# Reading a nanobody interface on YgiN

The starting design is a 118-residue nanobody, modelled with all three CDR loops against a largely helical face of quinol monooxygenase YgiN from Nocardioidaceae. The structures and binding outcomes here are computational predictions, and none comes from an assay.

Target sequence: MINVTAAITVKPGQGPALEAAFAAARPDTLQEPGCLRYDLQRVRRSDDRYLVLETWASPAALKEHGSTERFADFGKALSEIVAGAPDVTVYEPVGEQVALG

Starting nanobody: QVQLVETGGGLVQAGGSLRLSCATSGFTFSFYDEGWYRQAPGKERELVASIMYSGLIEYADSVKGRFTISRDNAKNTISLEMNSLKPDDTAVYYCNIIDLAERNKENWGQGTQVTVSS

Residues are numbered sequentially along each chain, not by an antibody scheme. In CDR1, F29 lies on the target's V82, G84 and A85, and F31 on its F71, G75, L78 and P86. In CDR2, M52 and E58 meet target K63, Y53 meets G66 and F71, and L56 covers P59, L62 and V90. CDR3 runs along the target from G66 to K76.

Every swap is made in the nanobody, and each mutant is compared with the parent sequence, meaning the best design so far.

## CDR2 and CDR3 near the target's G66

In CDR2, Y53 rests on target G66 and F71, while S54 only grazes target L62, V88 and V90. Does Y53→R + S54→T improve predicted binding, or is it a liability?

It's a liability, and the mutant has no reliable pose. A flexible, charged arginine is probably a poor substitute for a ring beside target F71, though the threonine may also contribute.

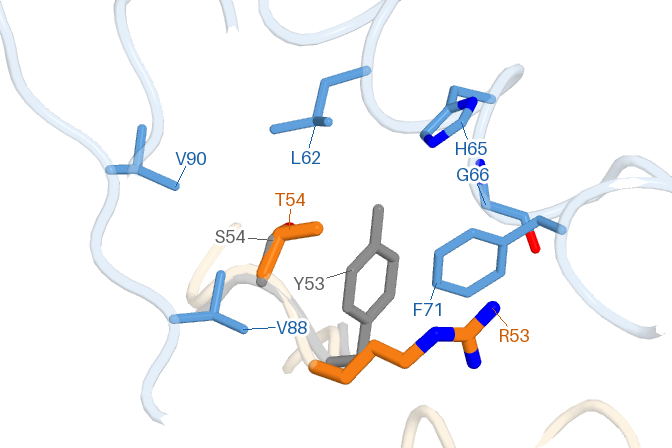
Y53→R + S54→T laid onto the parent's pose near target L62, G66 and F71, with old side chains gray, new ones orange and target residues blue. Dashes in these pictures mark polar contacts in a single prediction; the description keeps to bonds found in a majority of the models.

In CDR3, A101 touches target K76, while R103 lies against target S67 and hydrogen-bonds to the G66 backbone. What does A101→D + R103→T do to predicted affinity?

It lowers it, leaving the binding position uncertain. Aspartate might seem a natural partner for lysine, but it is costly to strip of water, and threonine lacks arginine's reach. Either could be responsible.

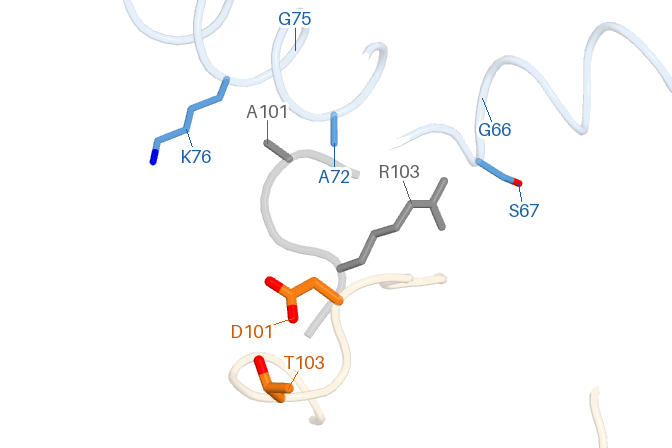
A101→D + R103→T laid onto the parent's pose near target G66, S67 and K76.

Is modelled binding worse or better when A101, the small residue against target K76, takes the single swap A101→I?

Much better, and this mutant becomes the parent sequence. I101 contacts both G75 and K76 on the target. Glycine leaves the helix surface open and lysine has a hydrocarbon stem, so a larger nonpolar side chain plausibly fits well here. Elsewhere, F29 gains target L78 and P86 and L100 gains target G66, while R103 loses its backbone hydrogen bond.

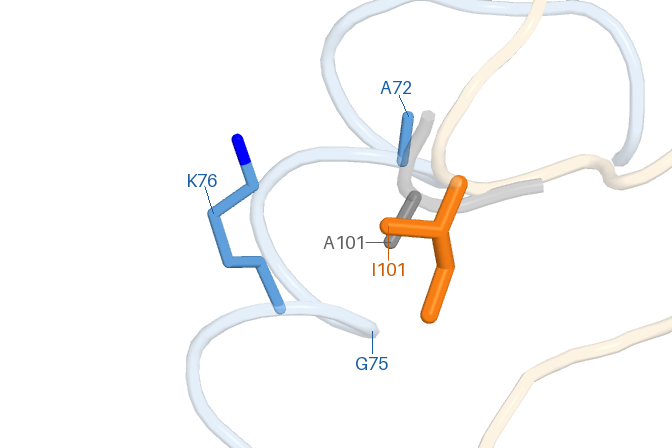
A101→I beside target A72, G75 and K76.

## CDR1 and CDR3 around the target's F71 and L78

CDR1's F29 now sits on target L78, S79, V82 and P86, and S54 still only brushes the patch around target V88. Is F29→G + S54→N predicted to strengthen binding?

No, binding gets far weaker, and no dependable pose emerges. Glycine removes the whole ring from a mostly nonpolar surface and loosens the loop. That is the likelier cause, although the asparagine is not tested separately.

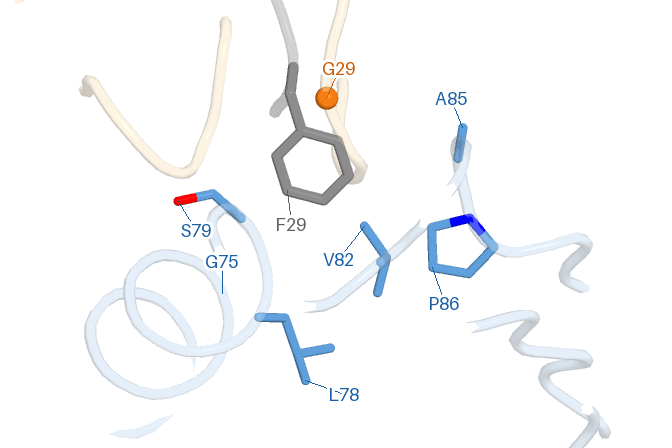
F29→G beside target L78, S79, V82 and P86.

L100 in CDR3 lies against target G66 and F71. Would L100→F be worth keeping?

No, predicted binding declines sharply, and the model cannot place the nanobody with confidence. Pairing a ring with target F71 sounds attractive, but a phenyl group may be too bulky this close to the target's backbone.

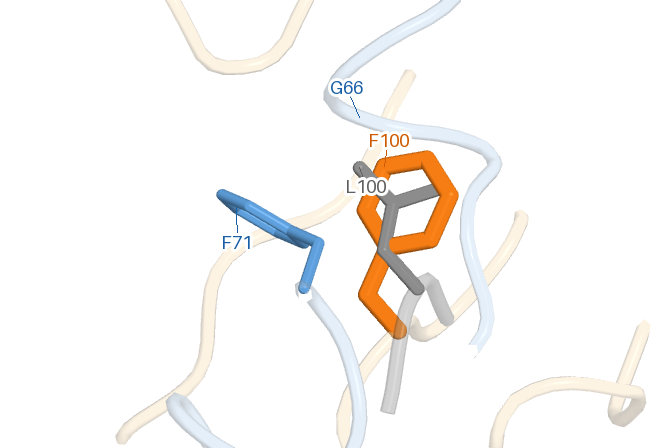
L100→F laid onto the parent's pose beside target G66 and F71.

F29 covers the target's L78 and V82 patch, and R103 now leans on target E69. Is F29→V + R103→Y estimated to strengthen, weaken or preserve binding?

It weakens it greatly, by this estimate, with no convincing pose. Valine is nonpolar but may be too short to replace the ring, and tyrosine gives up a positive charge beside an acidic residue. The two effects cannot be separated.

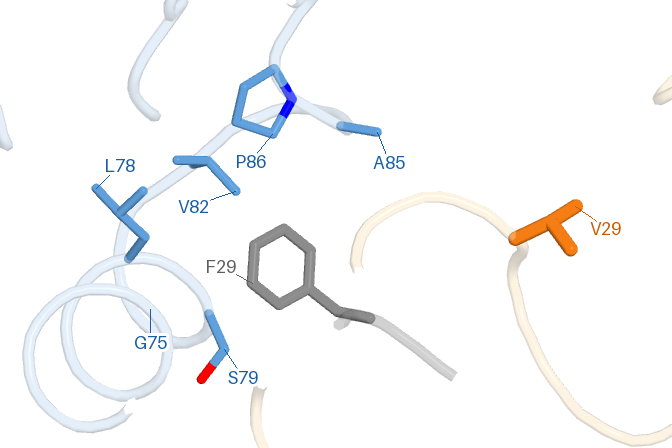
F29→V laid onto the parent's pose near target L78, V82 and P86.

I101 contacts target G75 and K76, while its CDR3 neighbour E102 has no lasting contact. Does I101→S + E102→K improve predicted binding, or is it a liability?

It's a serious liability. S101 keeps target G75 but loses K76, and K102 finds no steady partner. Lost packing may matter in this setting, as may a new positive charge near the target's lysine.

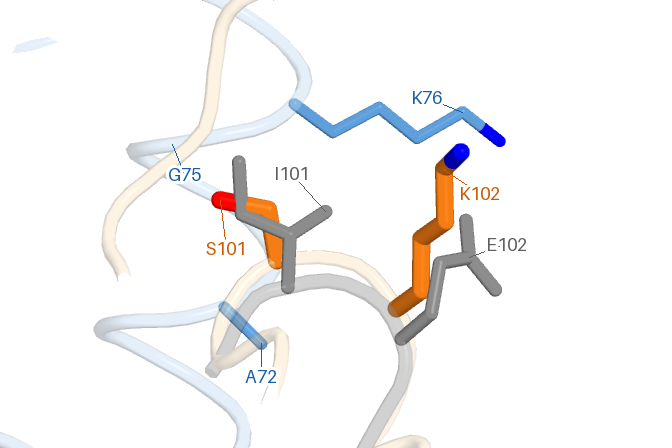
I101→S + E102→K near target A72, G75 and K76.

With F29 resting on target L78, S79, V82 and P86, what does F29→S alone do to computed affinity?

It lowers it drastically, and the pose becomes unreliable. This swap isolates the position. Together with the glycine and valine mutants, it suggests that the patch needs a large nonpolar side chain to cover it.

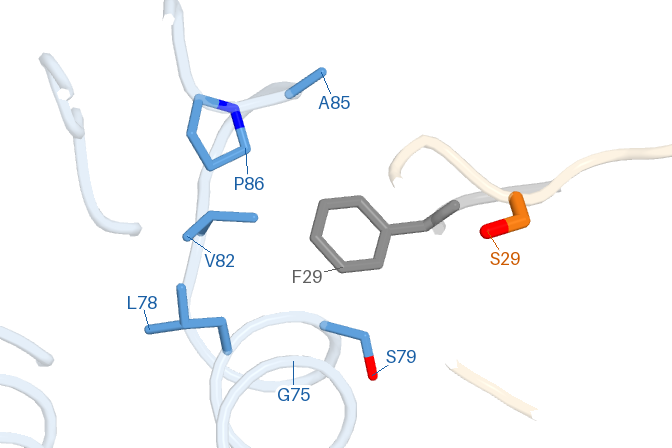
F29→S beside target L78, S79, V82 and P86.

CDR1's other phenylalanine, F31, nestles among target F71, G75, L78 and P86, while S54 remains in faint contact with target L62, V88 and V90. Is predicted binding worse or better with F31→L + S54→R?

Far worse, with no trustworthy pose. Leucine may not fill the space as a flat ring does, and arginine brings charge to a nonpolar patch. Either or both could explain the drop.

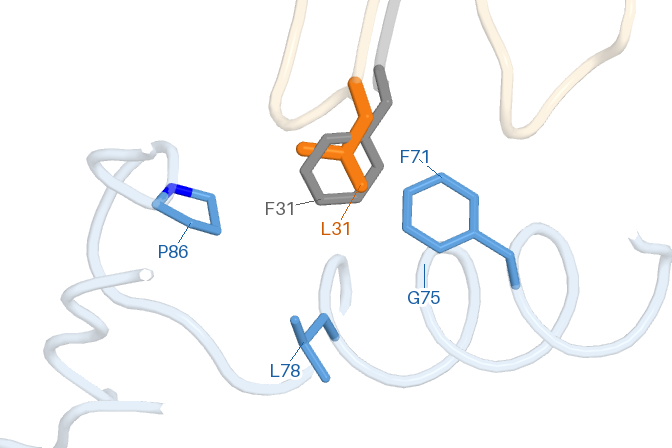
F31→L among target F71, G75, L78 and P86.

E34 in CDR1 makes no steady target contact, whereas I101 meets target G75 and K76. Does E34→K + I101→S strengthen binding in the model?

No, binding gets weaker. K34 also stays out of steady contact, and S101 again holds only target G75. The repeat points toward lost packing on target K76 in this parent, but both serine mutants also carry a charge reversal.

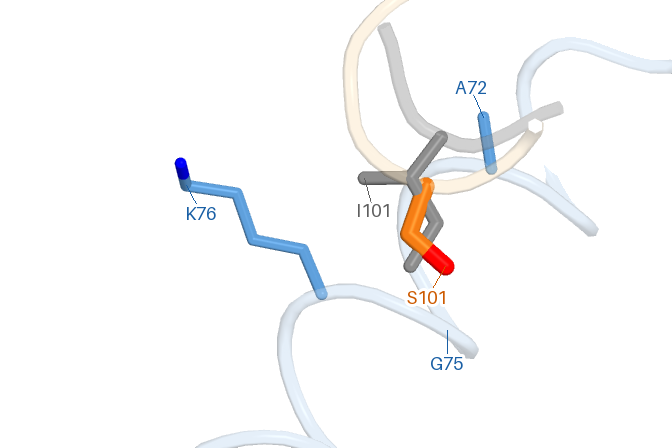
I101→S beside target A72, G75 and K76.

Back at L100, which touches target G66 and F71, would L100→Y be worth adopting?

No, predicted binding falls steeply, and the nanobody's placement is uncertain. Tyrosine adds a hydroxyl to the ring already tried here, so the result fits the idea that space is limited.

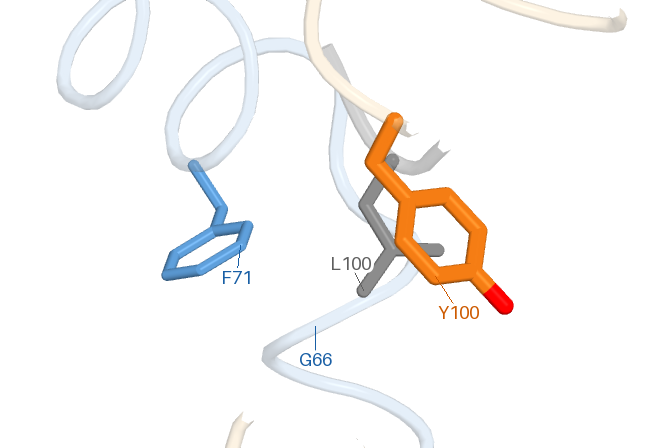
L100→Y beside target G66 and F71.

## CDR2 and the patch around the target's L62 and K63

E58 forms a salt bridge with target K63. By the computed estimate, does E58→W strengthen, weaken or preserve binding?

It weakens it severely, and no pose is well supported. Tryptophan cannot balance the lysine's charge and needs much more room, so both the lost bridge and the added bulk are plausible causes.

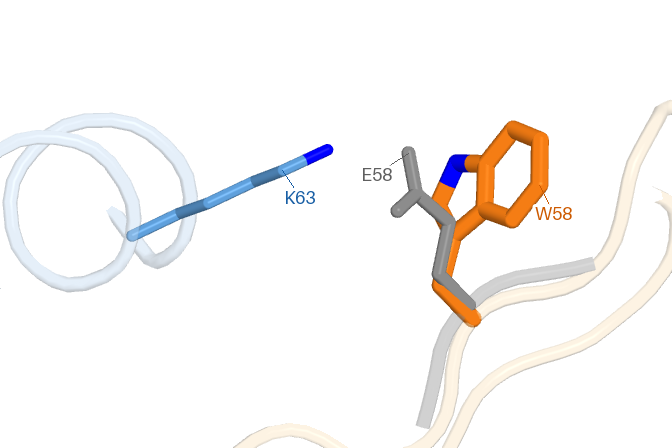
E58→W laid onto the parent's pose beside target K63.

Y53 contacts target F71, and S54 skims target L62, V88 and V90. Is Y53→W + S54→Y predicted to improve binding, or to be a liability?

It's a liability, despite new contacts. W53 keeps target F71 and adds V88, while Y54 settles on target L62 and V90 and hydrogen-bonds to the K63 backbone. However, F31 loses target L78. The larger rings may nudge CDR1 out of place, but the contacts do not fully explain the decline.

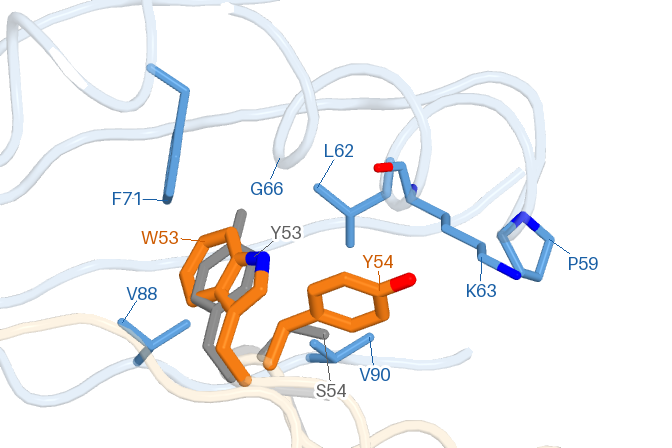
Y53→W + S54→Y near target L62, K63, F71, V88 and V90.

L56 spans target P59, L62 and V90. What does L56→V do to expected affinity?

It lowers it greatly, leaving no credible pose. Valine is only one carbon smaller, but it branches closer to the backbone and probably cannot reach across this nonpolar patch.

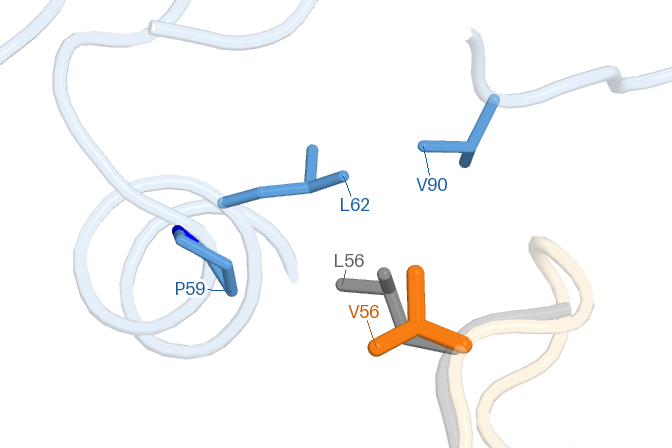
L56→V laid onto the parent's pose near target P59, L62 and V90.

## CDR3 along the target from G66 to S79

L100 still lies on target G66 and F71. Is modelled binding worse or better with L100→H?

Better, so the parent sequence now carries H100 alongside I101. H100 keeps target F71 and lets go of G66. Its compact, polar ring may fit where phenylalanine and tyrosine do not.

The interface also shifts. R103 forms a salt bridge with target D73, and I101 reaches target S79. F29 gains target G84 while leaving L78, S79 and P86. The benefit may therefore be partly indirect.

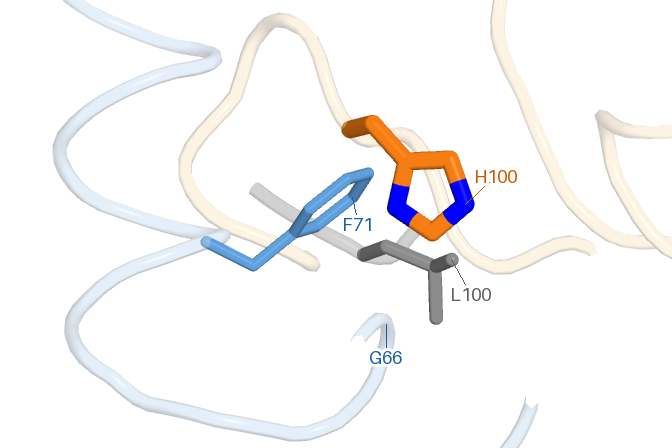
L100→H beside target G66 and F71.

I101 now rests on target S79, while N104 in CDR3 touches target A72 and hydrogen-bonds to the G66 backbone. Is I101→S + N104→R predicted to strengthen binding?

Yes, it does, and both swaps are kept. The backbone of S101 hydrogen-bonds to target S79. R104 preserves asparagine's contacts and adds target S67, and F29 regains target S79.

Serine appeared in two weaker mutants, but with different partner swaps and with L100 in place. The shifted loop may rely less on a bulky side chain at 101, or R104 may outweigh a cost. Neither swap can be credited alone.

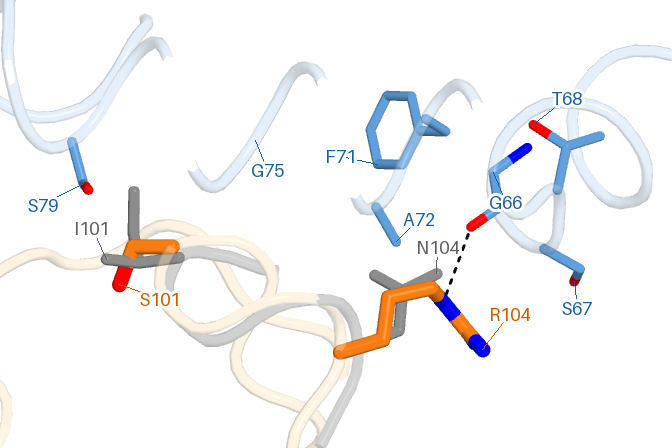
I101→S + N104→R near target G66, S67, A72 and S79.

## The complex as a whole

This last mutant is the best overall, with a confidently modelled interface and far better predicted binding than the start. It differs from the starting design by L100→H + A101→S + N104→R, all in CDR3.

Final nanobody: QVQLVETGGGLVQAGGSLRLSCATSGFTFSFYDEGWYRQAPGKERELVASIMYSGLIEYADSVKGRFTISRDNAKNTISLEMNSLKPDDTAVYYCNIIDHSERRKENWGQGTQVTVSS

In this complex, E102 forms a salt bridge with target K76. R103 forms salt bridges with target E69 and D73 and lies against A72 and K76.

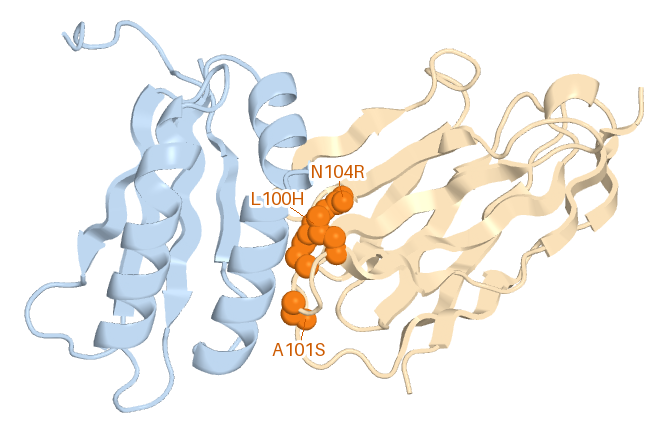
The whole final complex, with the target pale blue, the nanobody pale orange and side chains that differ from the start as orange spheres.

## What YgiN wants from a binder

The predictions favor keeping the nanobody's nonpolar anchors: F29 near target V82, F31 against target F71 and P86, Y53 beside target F71, and L56 across target P59, L62 and V90. They also favor an acidic residue at 58, facing target K63. Single swaps support positions 29, 56 and 58, whereas the evidence for 31, 53 and keeping S54 comes only from paired swaps.

In CDR3, they favor a compact histidine at 100 against target F71, with E102 and R103 complementing the helix's charges and R104 reaching the target's G66 backbone. Position 101 depends on context: isoleucine does well beside L100, and serine does well with H100 and R104.

The predictions argue against shrinking F29 or L56, placing phenylalanine or tyrosine at 100, replacing E58 with tryptophan, or enlarging 53 and 54 together, even when that adds contacts.